# Shaping a minibinder against a mycobacterial AraC/XylS-type domain

The target was an HTH AraC/XylS-type domain-containing protein from an unclassified Mycobacterium, and the sequence used may cover just one of its domains. The site was a largely helical surface, with connecting loops and a mix of nonpolar and charged side chains.

Target sequence: MAAALAYTKEHLDSVTSEEVSRAVAVSERTLRRLFAETIGISWRTYLLHARMLRAMALLAGPEQSVQATATAVGFENLSSFTRCFSQFCGQTPSAYRARAREEL

Starting minibinder, 90 residues: DEEFDYELDRYDFLIDIGELAKKGDEKRLTFQLKSFSPSNRKTFKLILEYYENKLNKLLKKSKSKEKIKKNKEKLKIIRKLLKIIDKIDS

Computed backbone of the complex, before any changes:
């Protein structure tokens, strides 16, 4: 389990469940079961949270563009990132960054 | 074999929010955690509780003074995050 979390974090921008399963020598079905039994969430939910948390940290930082942030967390295009981030936080990446710079 | 505590020690701080907790800026931490939807904040709490449990187990088994210090520091950060989440959701 810990190996699967570490591998996912290390390859956050590109990782698939197939890659994680291979890296820790279990089937994808076994990987799904381990995540459900251990944390209580799917691997895909874990990956989404890890990506969005990293995006929030990057956007709150001093120099990261929204496009560069999207690429860094594994999104191929800005519109997919913006939609996903907005669903996660309730505001766009640009609005979040503006608020973070104003309040922090 | 080994309990793979090396992987937890090396890669177990999964989130950059922990860097803000190390800086001690509770205002920044609260700002970021409040920005989650309630359901996503609950999911994040489950992840933090998993890491808390793993760190507690590692501390009971560890004999290395250096590893004990590192893991206690990580545990303090996780507990601080959990405390802030509880305040937001209370």

Each candidate carried one or more mutations on the working design, meaning the best design up to that point. All structures, and all verdicts on whether binding rose, fell or held, were computed rather than measured.

## The central loop and its flanking helices

Introduced into the starting binder, F36M was a predicted improvement for binding. Binder Phe36, in the loop between helices 2 and 3, had rested against target Leu53, Met56 and Phe88, and methionine kept the same partners. Its flexible chain may have fitted this nonpolar patch better than a rigid ring. Elsewhere, binder Tyr11 gained a hydrogen bond to target Tyr46. This candidate became the working design.

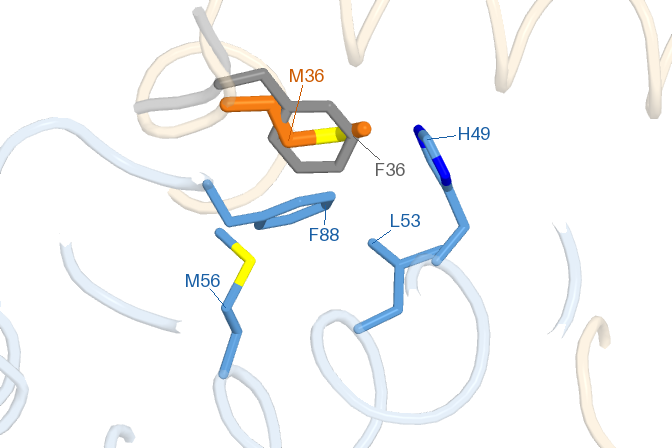
F36M beside target His49, Leu53, Met56 and Phe88, with the old side chain in gray, the new one in orange and target residues in blue. Only one of the repeated predictions is pictured each time, with dashes for its possible hydrogen bonds; the description keeps to bonds found in a majority of the models.

The L14Y+S35M+T43S variant was predicted to be a weaker binder than the working design and was dropped. Binder Ser35 had touched target Tyr96 and hydrogen-bonded to Arg99, binder Thr43 had lain against target Ile41 and His49, and binder Leu14 had no steady partner. Methionine lacks serine's hydroxyl and serine lacks threonine's methyl, so either loss could have mattered, but the variant could not be placed reliably enough to tell.

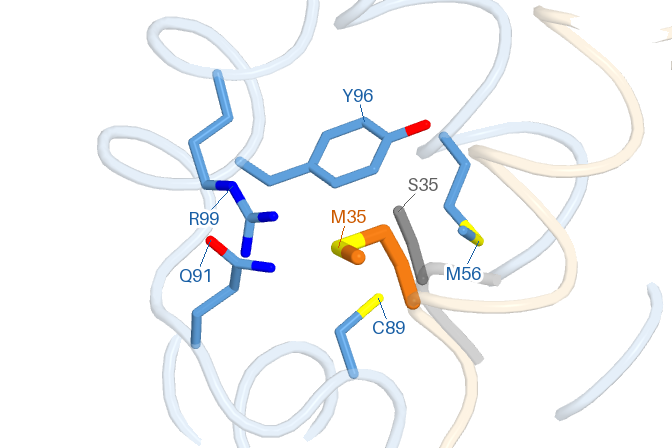
S35M with target Met56, Cys89, Gln91, Tyr96 and Arg99.

In the E7L+R10N+I47Y variant, modelled binding was far weaker than in the working design, which stayed as it was. Binder Glu7 had contacted target Ala2 and Ala6, binder Arg10 had formed a salt bridge with target Glu10, and binder Ile47 had nestled against target Ile41 and Tyr46. Removing the charge or crowding in a tyrosine might have hurt, although no dependable pose emerged to support either idea.

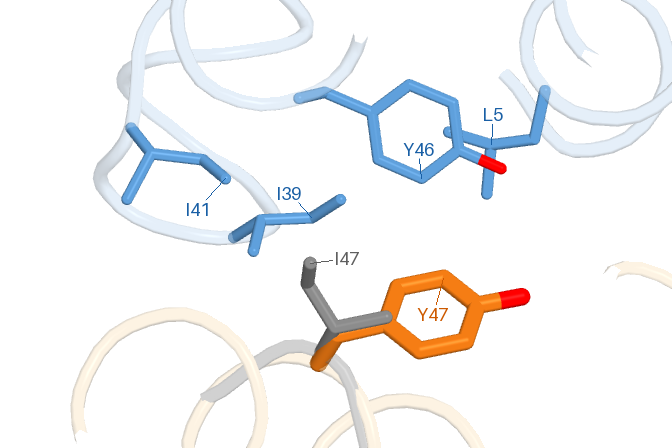
I47Y, with the variant laid onto the earlier design's pose, near target Leu5, Ile39, Ile41 and Tyr46.

E7F+T43L was a predicted setback for binding and was not kept. It put a ring at binder position 7, which had faced target Ala2 and Ala6, and a larger, fully nonpolar chain at position 43, which had faced target Ile41 and His49. Either might have been too bulky, but the variant's placement was again uncertain.

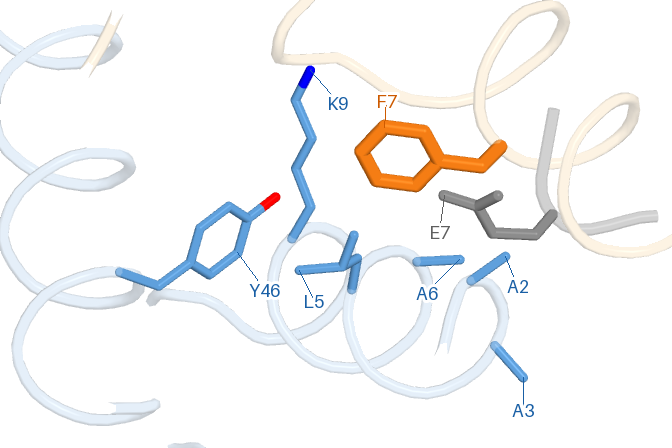
E7F with target Ala2, Ala3, Leu5, Ala6, Lys9 and Tyr46.

The S37V variant was computed to be a stronger binder than the working design. Binder Ser37, in the central loop, had made a backbone-to-backbone hydrogen bond with target Phe88. Valine preserved it and added packing against target Phe88 and Cys89, probably burying nonpolar surface around the existing bond. Binder Tyr11 also switched its hydrogen bond from target Tyr46 to Glu10. S37V was carried forward.

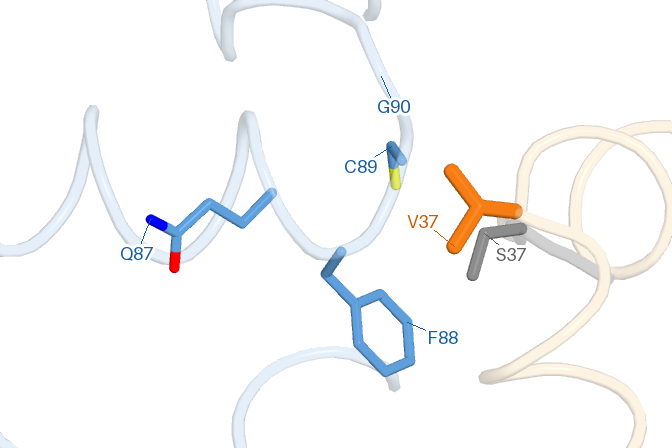
S37V beside target Gln87, Phe88, Cys89 and Gly90.

## The binder's N-terminus and helix 1

In the D12G variant, predicted binding was about as strong as in the working design. Binder Asp12 had a backbone hydrogen bond with target Lys9, which glycine only grazed, and binder Phe13 and Ile15 also lost their contacts with that lysine. Those interactions seemed to contribute little overall. Asp12 stayed.

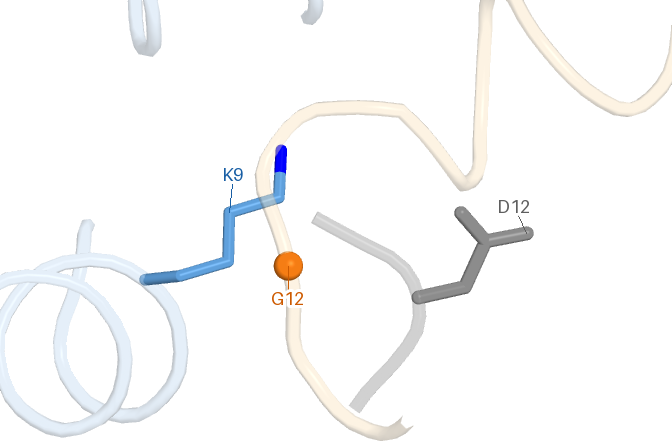
D12G next to target Lys9.

Introduced near the binder's N-terminus, F4V was a neutral change for computed binding. Binder Phe4 had leaned on target Ala2, which the shorter valine hardly reached, while binder Ile15 traded target Lys9 for Leu53. A ring against a lone methyl group probably offered little to lose. The mutation was not adopted.

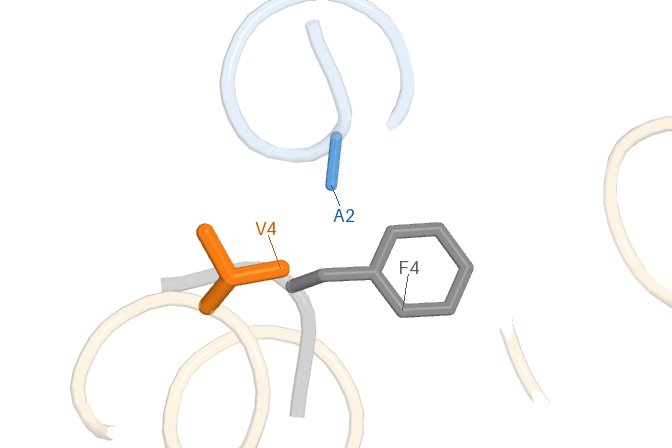
F4V next to target Ala2.

The D12V variant was essentially no different from the working design in predicted binding and was set aside. The backbone hydrogen bond at binder position 12 moved from target Lys9 to Tyr46, while binder Phe4 and Tyr11 came away from target Ala2 and Ala6, respectively. With both glycine and valine tolerated, the aspartate's charge looked dispensable.

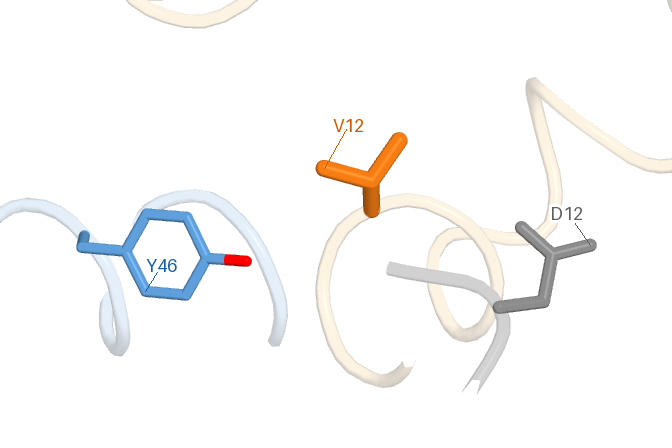
D12V near target Tyr46, with the old binder laid onto the new pose.

## Along helices 2 and 3

In the R28Q+L46V variant, the modelled hold on the target was about as strong as before. At binder position 28, glutamine kept arginine's packing against target Leu104 but lost its hydrogen bond to the Ala60 backbone. Binder Val46 settled against target Ile39, which leucine had only brushed. Small effects may have cancelled, and neither mutation was kept.

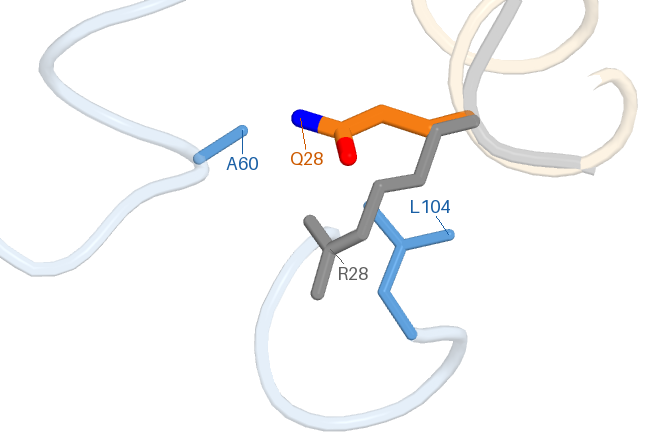
R28Q with target Ala60 and Leu104.

Introduced together, E7K+R10I+N40L was neutral for predicted binding. Binder Asn40 had hydrogen bonds with target His49 and the Phe88 backbone, whereas leucine kept only packing against Phe88. Binder Lys7 scarcely reached target Ala2, and binder Ile10 had no steady partner. The pose shifted, however, and binder Asp12 gained a salt bridge with target Lys9, which may have compensated. The working design was unchanged.

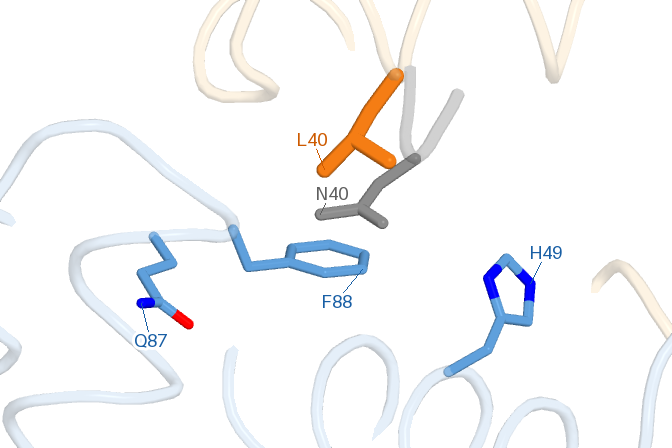
N40L beside target His49, Gln87 and Phe88.

The R28I variant was expected to bind much like the working design and was not taken up. Like glutamine, isoleucine stayed against target Leu104 and gave up the hydrogen bond to the target's Ala60 backbone. That bond therefore appeared optional, and quite different side chains could supply the packing.

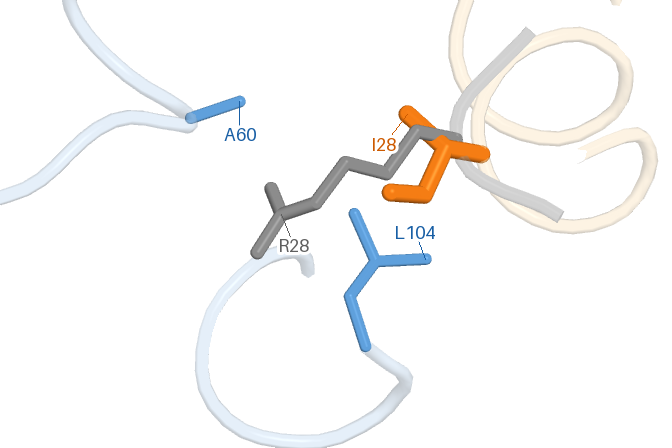
R28I with target Ala60 and Leu104.

In the Y50R variant, the predicted bond with the target was weaker than in the working design. Binder Tyr50, on helix 3, had spread across target Met1, Leu5, Thr38 and Ile39, but arginine retained only Ile39. Binder Glu7 and Tyr11 also lost contact with target Ala6. A charged group was probably a poor match for this mostly nonpolar patch, and the candidate was discarded.

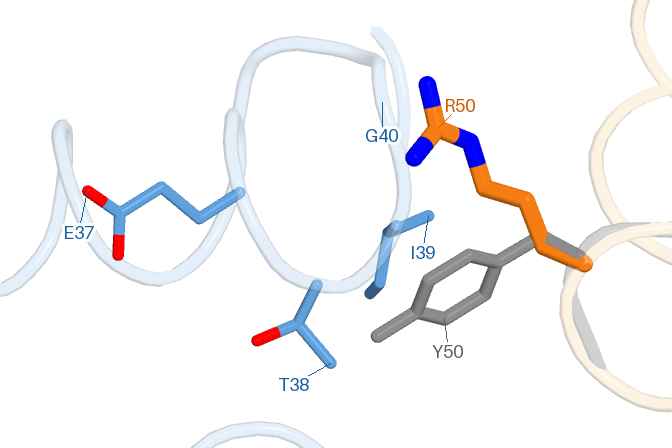
Y50R near target Glu37, Thr38, Ile39 and Gly40, with the old binder laid onto the new pose.

## Aromatic positions across the binding face

Introduced into helix 1, Y6F+F13H+I17H was an improvement for modelled binding. Binder Phe6 met target Ala2, where tyrosine had made no steady contact. Binder His13 kept the backbone hydrogen bond with target Lys9 and added packing against it, and binder His17 rested on target Leu53, which isoleucine had only skimmed. Closer contact along the helix plausibly helped, though no single mutation could be credited. All three entered the working design.

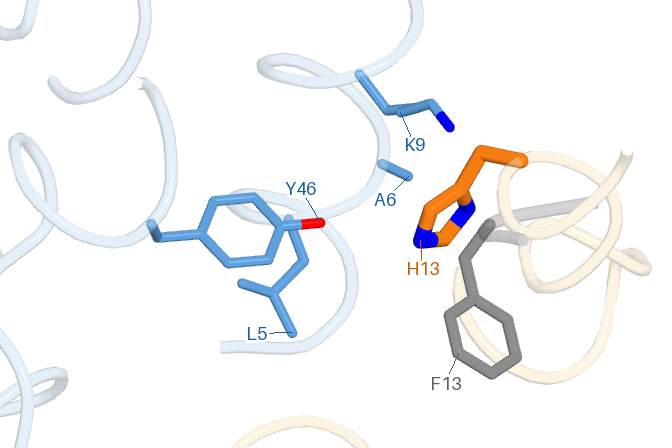
F13H with target Leu5, Ala6, Lys9 and Tyr46.

The F44I variant was predicted to be a weaker binder than this new working design. Binder Phe44 had lain against target Leu53, and isoleucine touched both Leu53 and His49, so the local contacts did not explain the drop. The cost may have arisen elsewhere, since binder Asp16 lost its salt bridge with target Arg54 and binder Val37 left target Cys89. Phe44 was retained.

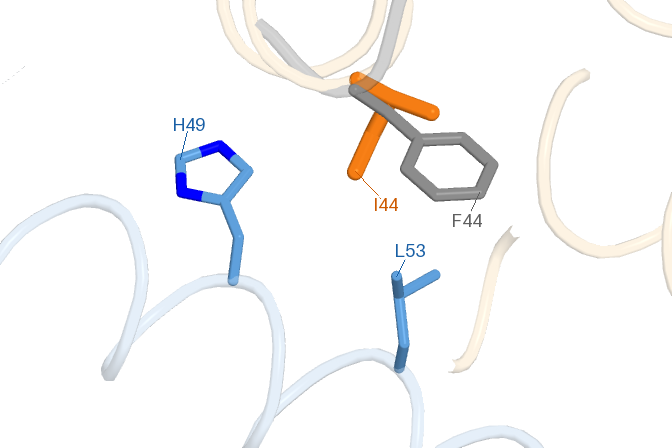
F44I beside target His49 and Leu53.

In the F31Y variant, computed binding was weaker than in the working design. Binder Phe31, on helix 2, had sat among target Tyr96, Arg99, Ala100, Glu103 and Leu104. Tyrosine added a hydrogen bond to the Tyr96 backbone but lost Leu104, and the salt bridge from binder Asp16 to target Arg54 disappeared. Making room for the hydroxyl probably disturbed the fit more than the new bond repaid. Phe31 stayed.

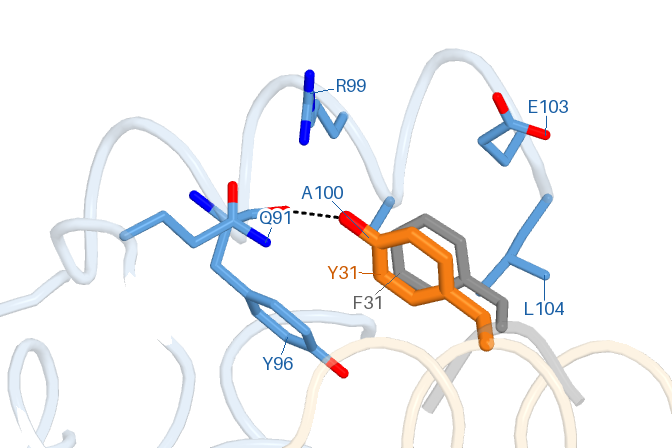
F31Y among target Gln91, Tyr96, Arg99, Ala100, Glu103 and Leu104.

## The periphery and the patch around target Ile39

E2D was a neutral change for predicted binding and was left behind. Binder Glu2, in the N-terminal loop, had only a glancing contact with target Met1 and Ala2. The shorter aspartate kept the charge and made no steady contact, so little seemed to depend on this position.

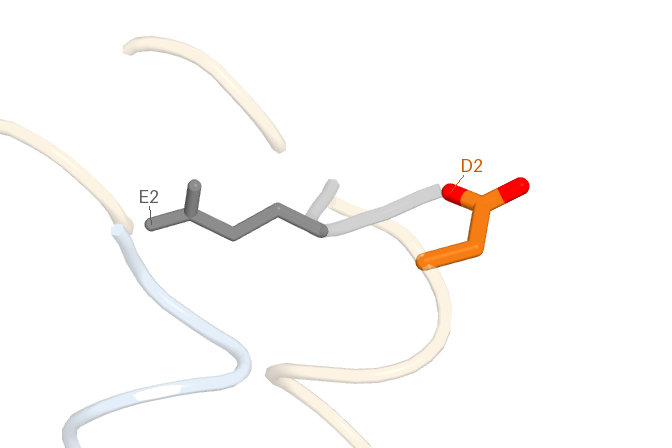
E2D, with the old binder laid onto the new pose and no target residue close enough to be drawn.

The D9Q+Y50L variant was modelled as a stronger binder than the working design. The pose shifted, and binder Leu50 lay against target Gly40 and Ile41 instead of tyrosine's old partners, Met1, Leu5, Thr38 and Ile39. Binder Gln9 lightly touched target Leu5 and Lys9, where aspartate had no steady contact.

Helix 1 also found new partners. Binder Phe6 reached target Phe35, binder Glu7 met target Ile39, and binder Arg10 made a backbone hydrogen bond with target Tyr46. These gains apparently outweighed the loss of binder Asp16's salt bridge and of the packing of binder His17 and Met36 against target Leu53. Neither mutation was tested alone, and both were carried forward.

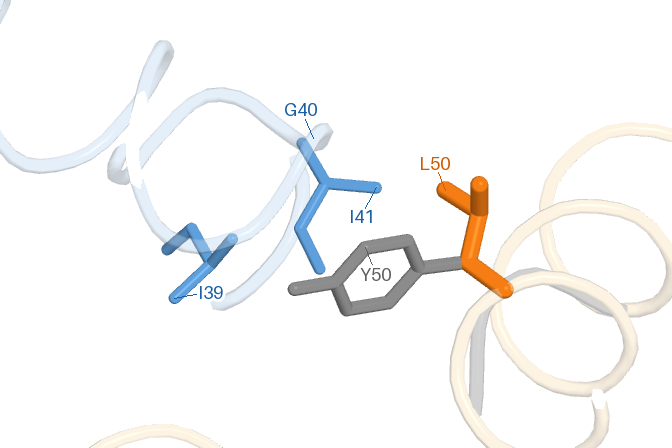
Y50L near target Ile39, Gly40 and Ile41, with the old binder laid onto the new pose.

In the K80E variant, expected binding was about as strong as in the working design. Binder position 80, on helix 4, had no steady target contact with either charge, which probably explained the tolerance. Some contacts moved elsewhere, with binder Leu14 reaching target His49 and Leu53 and binder Leu50 leaving target Ile41. Lys80 was kept.

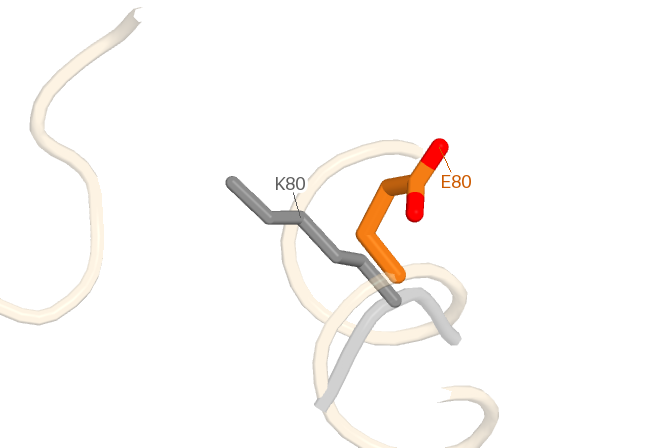
K80E, with no target residue close enough to be drawn.

Introduced into the working design, E7L+H13D was a large predicted setback and was rejected. Binder Glu7 had both touched target Ile39 and hydrogen-bonded to its backbone. Leucine contacted target Leu5 and Ile39 but could not supply that bond. At binder position 13, histidine's packing against target Leu12 gave way to an aspartate salt bridge with target Lys9. Meanwhile, binder Phe6 lost target Phe35, and binder Arg10 and His17 lost their backbone hydrogen bonds with target Tyr46 and Arg54. The pair seemed to unseat helix 1 despite the attractive new contacts.

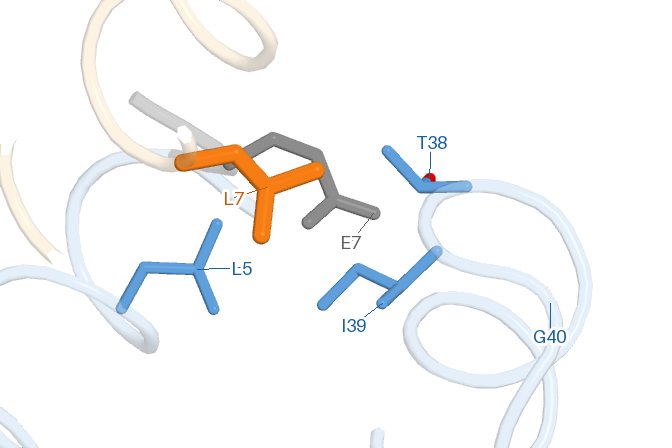
E7L with target Leu5, Thr38, Ile39 and Gly40.

## The interface as a whole

The best design overall carried Y6F+D9Q+F13H+I17H+F36M+S37V+Y50L. It was predicted to bind far better than the starting design, and its interface was modelled with confidence.

Final sequence: DEEFDFELQRYDHLIDHGELAKKGDEKRLTFQLKSMVPSNRKTFKLILELYENKLNKLLKKSKSKEKIKKNKEKLKIIRKLLKIIDKIDS

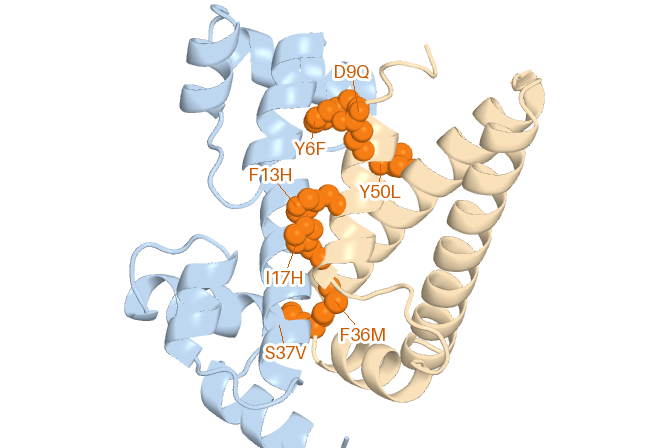
The whole final complex, with the target in pale blue, the binder in pale orange and side chains that differ from the start as orange spheres.

The predictions favored a nonpolar center against target His49, Leu53, Met56, Phe88 and Cys89. On the binder, that meant flexible methionine at 36, valine at 37 with its backbone bonded to target Phe88, and phenylalanine over isoleucine at 44. Binder Thr43 and Ile47 packed alongside and were replaced only in combinations that fared worse. Against the target's C-terminal helix, binder position 31 did better with a plain phenyl ring than with tyrosine.

Around target Ile39 and Ile41, the favored binder had nonpolar Phe6 and Leu50 plus a hydrogen-bonding Glu7, with His13 and His17 farther along helix 1, although that evidence came from combined mutations. Binder positions 2, 4, 12, 28 and 80 tolerated the substitutions tried.

The predictions argued against arginine at binder position 50 and, less certainly, against large nonpolar residues at 7, which always arrived with other mutations. They also disfavored gaining a hydrogen bond or salt bridge at the expense of the surrounding fit.